The target was an Lrp/AsnC ligand binding domain-containing protein from Rhodobacterales, and the sequence used may represent just one domain of it. The site in question comprised a helix, neighbouring strands and the loops adjoining them.

Target sequence: MSTCVFIQIRCKPGTTYRVAEEIALRELHSELYSTSGDFDLLMKVYIPGGEDVGKYINDRLLDIDGIERSLTTMTYKVF

The starting design was a helical minibinder of 70 residues: SRDDQEAKELFTAALQFARRGVKDKKITKELIKKLRKIGEDYRASGDFEEFMKKLAEFKKEVEEAIKAEQ

Predicted starting complex, target first:
């Protein structure tokens, strides 16, 4: 069973297209959106069961140049 | 600006179209690199009309790649 998380990404000035390309090439996300406000991108990610969510994301995002900040929102079982 | 926000929205939609539509990953990577250049050219110039023109051409290229795989 996978866990669904949403990751908001704030990119350094001028880097959004490069960051979006890198995310797409890594095939991390099921969906990727541009957003208004304090963040630039929103990712929907399914994480394999048994994985540490924080480690899974950090291993796959931390080395992307251009990410200034990320915020991970966990989801839980729908009622 | 409104154009800048719309450009980001259209860019990400085109990115998803290529990534999900084209099965050959080598072709997908080449298409995504072209799309990045379109976005970077817009960032440098601010020319939204040229961005839209290039994006339309890109989308047709993706459609052709998808048809070639059928």
């Amino acid at each position: 069973m996978s866990t669904c998380v949403f990751i908001q990404i704030r990119c350094k000035p001028g880097t959004t297209y490069r960051v979006a390309e890198e995310i797409a090439l890594r095939e991390l996300h099921s969906e990727l959106y541009s957003t208004s406000g304090d963040f630039d991108l929103l990712m929907k990610v399914y994480i394999p069961g048994g994985e540490d969510v924080g480690k899974y994301i950090n291993d796959r995002l931390l080395d992307i140049d251009g990410i200034e900040r990320s915020l991970t929102t966990m989801t839980y079982k729908v009622f | 600006s409104r154009d800048d926000q719309e450009a980001k929205e259209l860019f990400t939609a085109a990115l998803q179209f290529a990534r999900r539509g084209v099965k050959d990953k080598k072709i997908t990577k080449e298409l995504i690199k072209k799309l990045r250049k379109i976005g970077e050219d817009y960032r440098a110039s601010g020319d939204f009309e040229e961005f839209m023109k290039k994006l339309a051409e890109f989308k047709k290229e993706v459609e052709e790649a998808i048809k070639a795989e059928q």

All structures and binding effects described here were computed, not measured, so however believable they seem, they remain predictions.

The first step was G39A, in the binder's second helix. Gly39 had no contacts to assign, because the starting design could not be placed reliably on the target. The mutation was predicted to improve binding, and the variant became the incumbent, the best design so far and the basis for further mutations. Ala39 rested against target Tyr17. Its methyl group probably gave the aromatic ring a small nonpolar partner, and alanine also favors a helix more than glycine does.

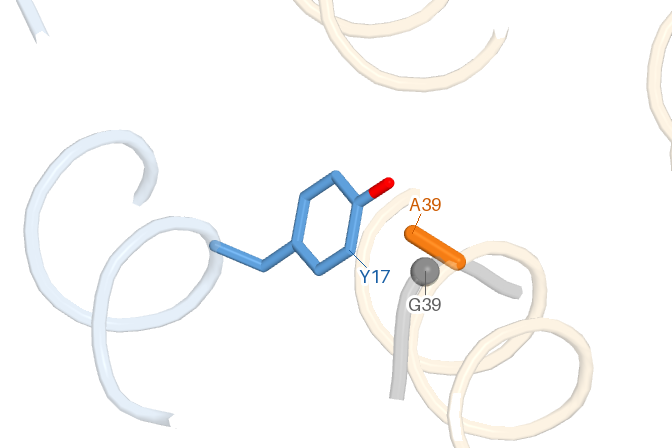
G39A near target Tyr17, with the old side chain in gray, the new one in orange and target residues in blue. These views use one predicted model apiece and draw its polar contacts as dashes; the discussion ignores those that don't recur across predictions.

Step 2, Q16N, shortened a first-helix glutamine that hydrogen-bonded to the backbone of target Leu32. The variant ranked about level with the incumbent and was set aside. Asn16 only grazed target His29 and Leu32, and binder Glu40 left target Tyr17, so those interactions apparently mattered little at this stage.

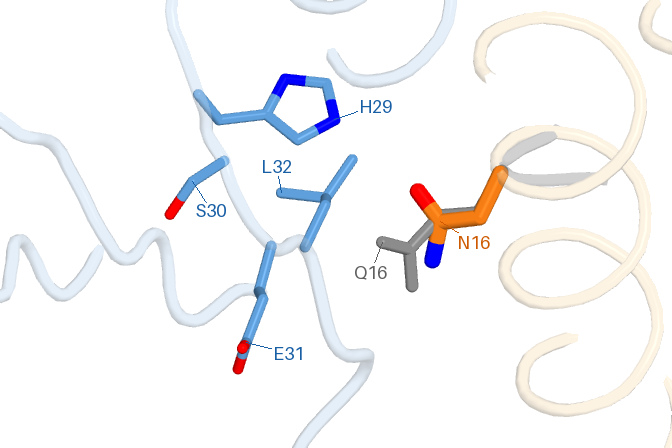
Q16N beside target His29, Ser30, Glu31 and Leu32.

In step 3, T28R+R43Q changed both ends of the second helix. Thr28 had no lasting contact with the target, while Arg43 lay against target Gly14 and Tyr17 and hydrogen-bonded to the Gly14 backbone. The pair scored above the incumbent and was carried forward. Gln43 kept the contacts of the arginine, and Arg28 took over from binder Lys25 in a salt bridge to target Glu27. Binder Glu40 shifted from target Tyr17 to a salt bridge with target Arg18. Either new ion pair may have helped, as may the removal of a positive charge, but neither mutation was tested alone.

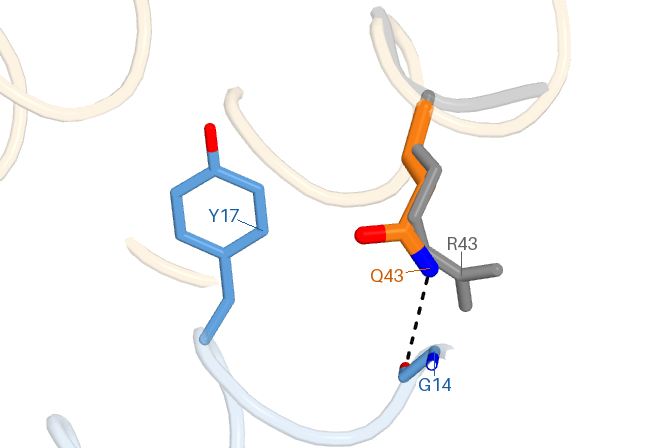
R43Q beside target Gly14 and Tyr17.

Step 4 was Q5E+A7L+Q43Y. Gln5 and Ala7 only brushed target Ser34 and Tyr17, respectively, whereas Gln43 engaged target Gly14 and Tyr17. The combination was predicted to impair binding severely and was dropped. No dependable binding position remained. A tyrosine may have been too bulky beside the target's loop, though the other mutations could share the blame.

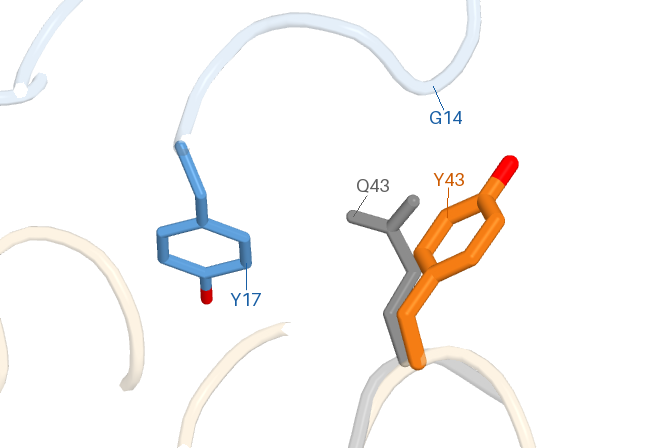
Q43Y near target Gly14 and Tyr17, with the variant laid onto the earlier design's pose.

Next, R19D reversed the charge of a first-helix arginine that leaned on target His29 and hydrogen-bonded to its backbone. It ranked worse, and Arg19 stayed. Asp19 hardly reached His29, although binder Gln16 regained its bond to the backbone of target Leu32. Aspartate is short and cannot donate a hydrogen bond to a backbone carbonyl, which likely explained the loss.

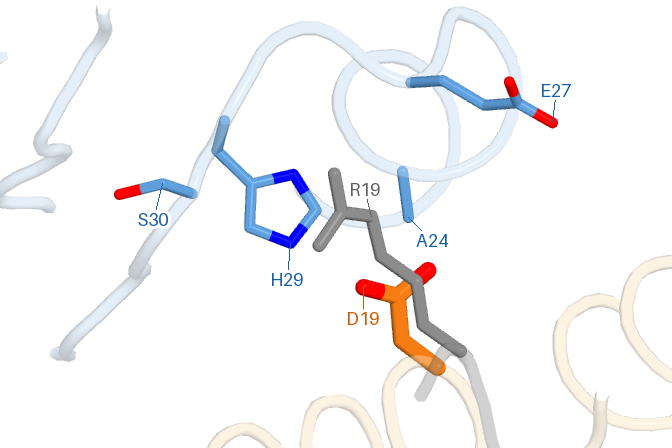
R19D among target Ala24, Glu27, His29 and Ser30.

Step 6, K33M, replaced a second-helix lysine in marginal contact with target Glu21. This variant scored far below the incumbent and was discarded. It could no longer be placed with confidence, a larger effect than so faint a contact explained. A polar side chain may have been needed near the glutamate.

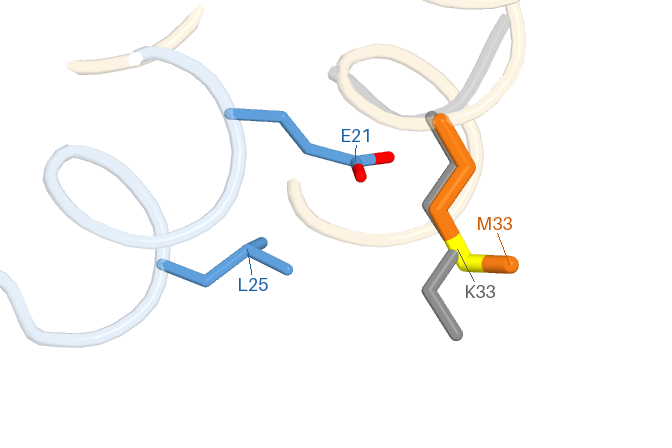
K33M near target Glu21 and Leu25.

A7T+R20L+K33R followed. Ala7 and Lys33 lay at the fringes of target Tyr17 and Glu21, and Arg20 hydrogen-bonded to the backbone of target Ser30. The set was predicted to diminish binding greatly and was not kept. The modelled complex became uncertain. Leucine's side chain cannot make the bond to Ser30, which was one possible cause among the three changes.

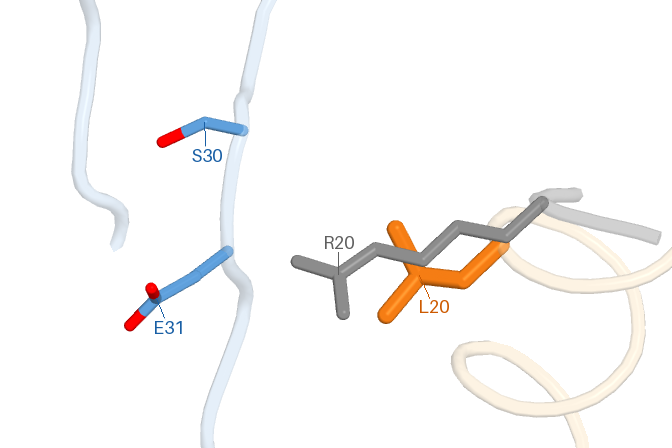
R20L beside target Ser30 and Glu31.

In step 8, R28H altered the binder's salt-bridge partner for target Glu27. It ranked far worse, leaving the incumbent in place. No reliable arrangement emerged, and histidine, being shorter and mostly neutral, probably could not sustain the ion pair. That was only a partial explanation, since threonine had been tolerated here earlier, when binder Lys25 paired with Glu27.

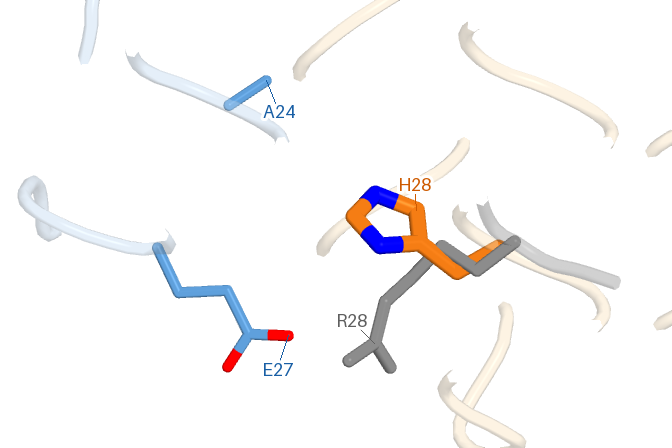
R28H near target Ala24 and Glu27.

Step 9 combined Q5A+Q16N+R19A along the first helix. Gln5 skimmed target Ser34, while Gln16 and Arg19 bonded to the backbones of target Ser30 and His29. The result scored below the incumbent and was rejected. Ala5 had no stable contact and Ala19 scarcely met His29, but Asn16 hydrogen-bonded to target His29 and the Leu32 backbone, and binder Lys8 settled against target Ser34. Losing Arg19 probably outweighed these gains, in keeping with R19D.

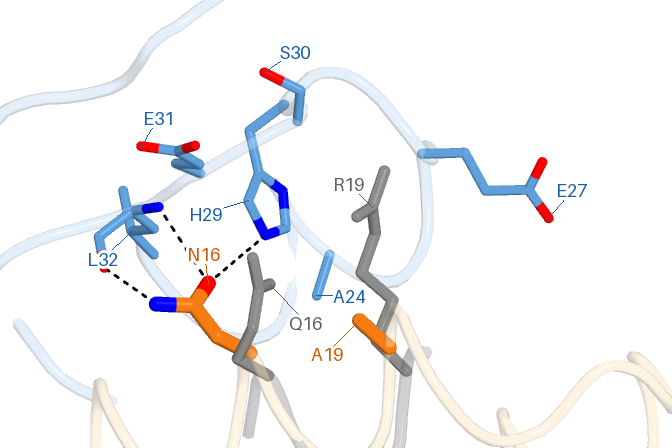
Q16N+R19A with target Ala24, Glu27 and His29 through Leu32.

Step 10 was E9L+K29R+R36Q. Glu9 lightly touched target Ser34, and Lys29 rested on target Leu25. Arg36 lay across target Tyr17, Arg18 and Glu21, forming a salt bridge with Glu21 despite the like charge of Arg18 nearby. These mutations were predicted to impair binding heavily and went no further. The binder lost its defined position, plausibly because glutamine lacked the charge and reach of Arg36, although that change was not isolated.

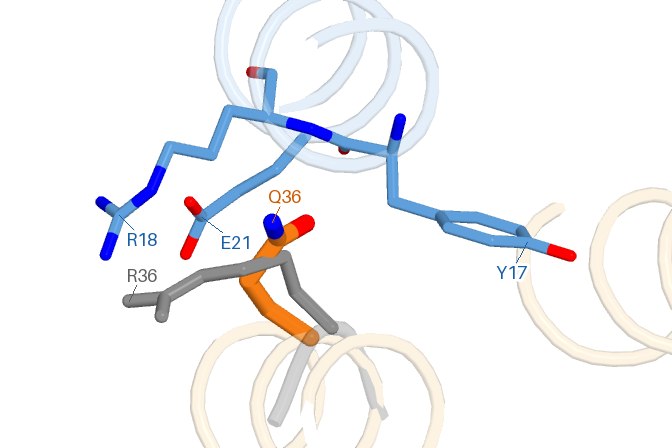
R36Q near target Tyr17, Arg18 and Glu21, with the variant superimposed on the earlier design's pose.

R20K then exchanged one basic residue for another where the binder bonded to the backbone of target Ser30. Predicted binding was essentially unchanged, and the incumbent stood. Lys20 made only glancing contact with Ser30, suggesting that this hydrogen bond was dispensable, at least while the positive charge remained.

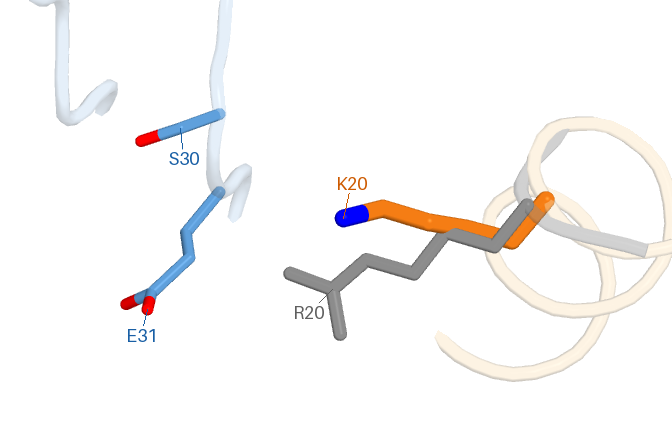
R20K beside target Ser30 and Glu31.

In step 12, R19T+R36Q+A39M replaced the arginine on target His29, the arginine paired with target Glu21 and the alanine against target Tyr17. The variant ranked far worse and was abandoned. Its contacts could not be read with any confidence. Two long cationic side chains had gone and methionine may have crowded Tyr17, so several causes were possible.

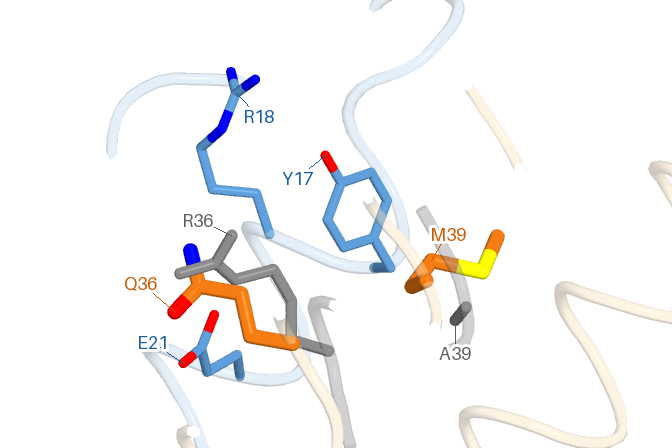
R36Q+A39M facing target Tyr17, Arg18 and Glu21.

Step 13, K53R, concerned a third-helix lysine with no persistent target contact. It scored on a par with the incumbent and was not adopted. Arg53 likewise stayed clear of the target, so this conservative exchange presumably left the interface undisturbed.

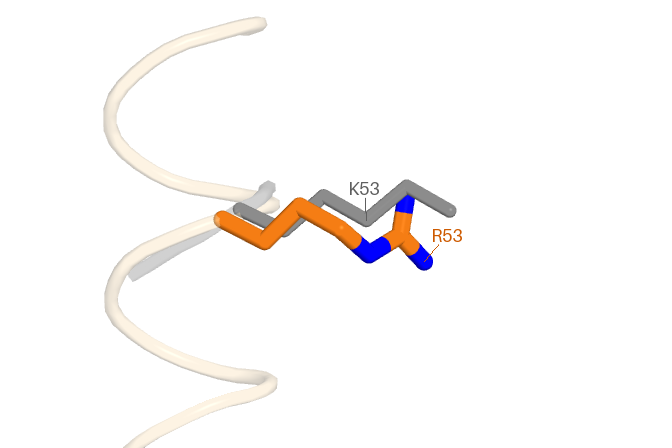
K53R, with no target residue close enough to be drawn.

R28Q+K29N+A39V came next, changing second-helix residues that met target Glu27, Leu25 and Tyr17, respectively. Together they were predicted to diminish binding sharply, and none was retained. No trustworthy complex formed in the model. Glutamine could not supply the salt bridge, and asparagine and the branched valine both suit helices less well than the residues they replaced. Any of these might have contributed.

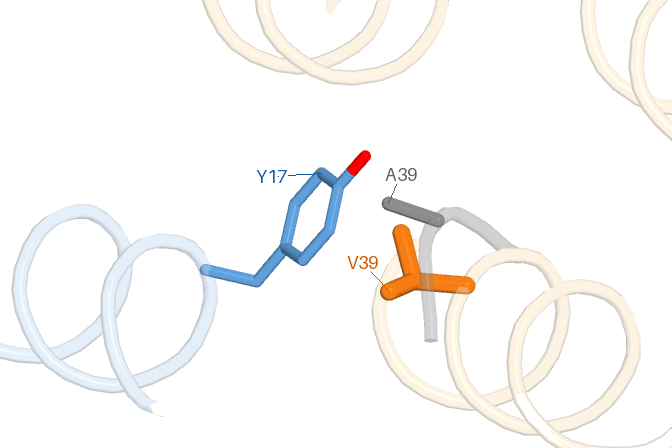
A39V beside target Tyr17.

Step 15 was Q5Y+K8R+Q43H. Gln5 sat at the edge of target Ser34, Lys8 and Gln43 both lay against target Tyr17, and Gln43 also bonded to the backbone of target Gly14. The set scored far below the incumbent and was dropped. As in step 4, the binder's placement became unclear. A ring at position 43 may have fitted poorly, but both variants also changed position 5.

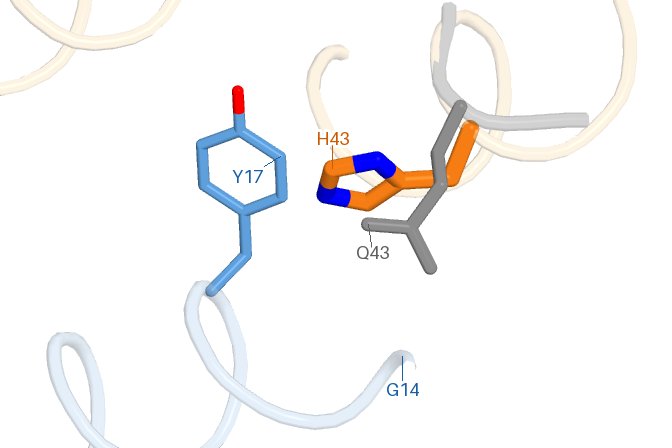
Q43H near target Gly14 and Tyr17, with the variant overlaid on the earlier design's pose.

In step 16, T12I+R20K changed a first-helix threonine resting on target Ser34 and the arginine bonded to target Ser30. The ranking hardly moved, so the incumbent was kept. Ile12 spread over target Leu32, Tyr33, Ser34 and Leu41, and Lys20 held the Ser30 bond while adding a salt bridge to target Glu31. Binder Lys8 moved from target Tyr17 to Ser34 and the backbones of Thr35 and Asp40. However, binder Phe11 lost target Ala20 and binder Arg36 lost Tyr17. Gains along the target's strands may have been offset by losses along its helix.

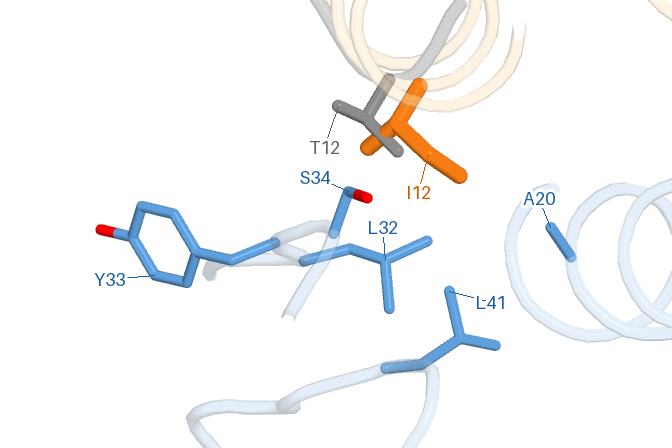
T12I with target Ala20, Leu32, Tyr33, Ser34 and Leu41.

Step 17, Q16E+R19N+R36H, replaced the residues bonded to the backbones of target Ser30 and His29, along with the salt-bridge partner of target Glu21. It ranked far worse and was discarded. The binder had no well-defined position, as in each earlier variant lacking Arg36. Removing two arginines and adding an acid probably suited the target's nearby glutamates poorly.

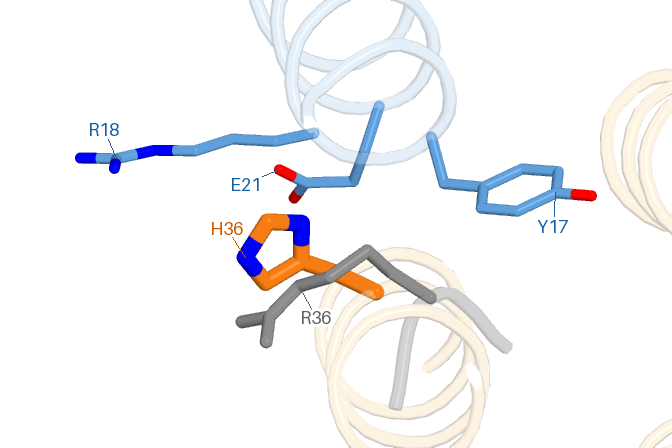
R36H facing target Tyr17, Arg18 and Glu21.

Step 18 was T12I+I32L+K33H. Thr12 lay on target Ser34, binder Ile32 touched target Glu21 and Leu25, and Lys33 only just reached Glu21. The combination was predicted to boost binding greatly and became the incumbent. Ile12 again covered target Leu32, Tyr33, Ser34 and Leu41, and binder Lys8 moved as it had in step 16. Binder Leu32 rested on target Leu25, His33 hydrogen-bonded to Glu21 through both side chain and backbone, and binder Glu40 lost its close packing with target Arg18.

This time binder Phe11 and Arg36 kept their contacts, so the design may have gained the strands without giving up the helix. Since T12I had brought no gain alongside R20K, the changes at positions 32 and 33 probably mattered, although their shares could not be separated.

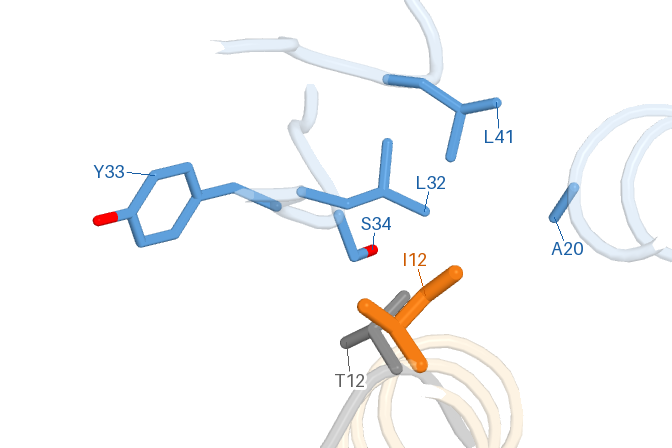
T12I among target Ala20, Leu32, Tyr33, Ser34 and Leu41.

In step 19, Q5E+A14L+R20K altered the first helix. Neither Gln5 nor Ala14 had a consistent target contact, and Arg20 still bonded to the backbone of target Ser30. The variant scored above the incumbent and replaced it. Lys20 traded that bond for a salt bridge with target Glu31, Glu5 and Leu14 stayed off the interface, and binder Phe11 lost target Ala20. The contacts did not readily explain the gain, as variants with R20K had twice ranked level. Leu14 may have improved the binder's own packing.

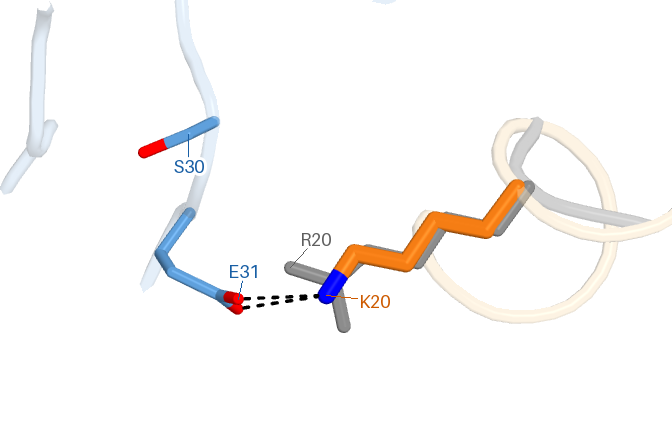
R20K near target Ser30 and Glu31.

That incumbent was the best design overall. It carried Q5E+T12I+A14L+R20K+T28R+I32L+K33H+G39A+R43Q, ranked far better than the start and had a confidently predicted interface.

Final sequence: SRDDEEAKELFIALLQFARKGVKDKKIRKELLHKLRKIAEDYQASGDFEEFMKKLAEFKKEVEEAIKAEQ

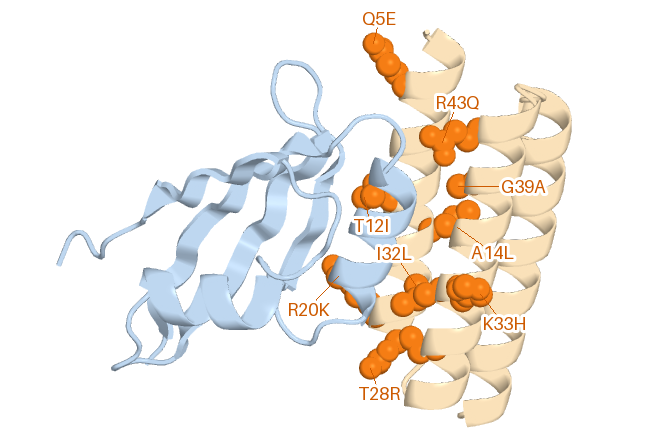
The whole final complex, with the target in pale blue, the binder in pale orange and side chains that differ from the start as orange spheres.

For this target, the predictions favored two binder helices offering nonpolar contacts bordered by polar, mostly basic side chains. On the first helix, hydrophobic Ile12 covered the strand patch around target Leu32 and Leu41, Phe11 met target Tyr17, and Leu15 met target Ala20 and Ala24. Around them, the long hydrogen-bond donor Arg19 reached the target backbone at Ala24, Arg26 and His29, Gln16 bonded to target His29, and Lys8 and Lys20 paired with target Asp40 and Glu31.

On the second helix, the predictions favored arginines at 28 and 36 for target Glu27 and Glu21, a hydrogen-bonding histidine at 33 for that same Glu21, and the aliphatic surfaces of Lys29 and Leu32 against target Leu25. Beside target Tyr17, they favored a small alanine at 39 and a glutamine at 43 that could also bond to the backbone of target Gly14.

The clearest things to avoid, each tested alone, were aspartate at binder position 19, histidine at 28 and methionine at 33, along with glycine in place of Ala39. Replacing Arg36, enlarging Ala39 and putting a ring at 43 were also disfavored in the predictions, although those warnings rested only on combined mutations.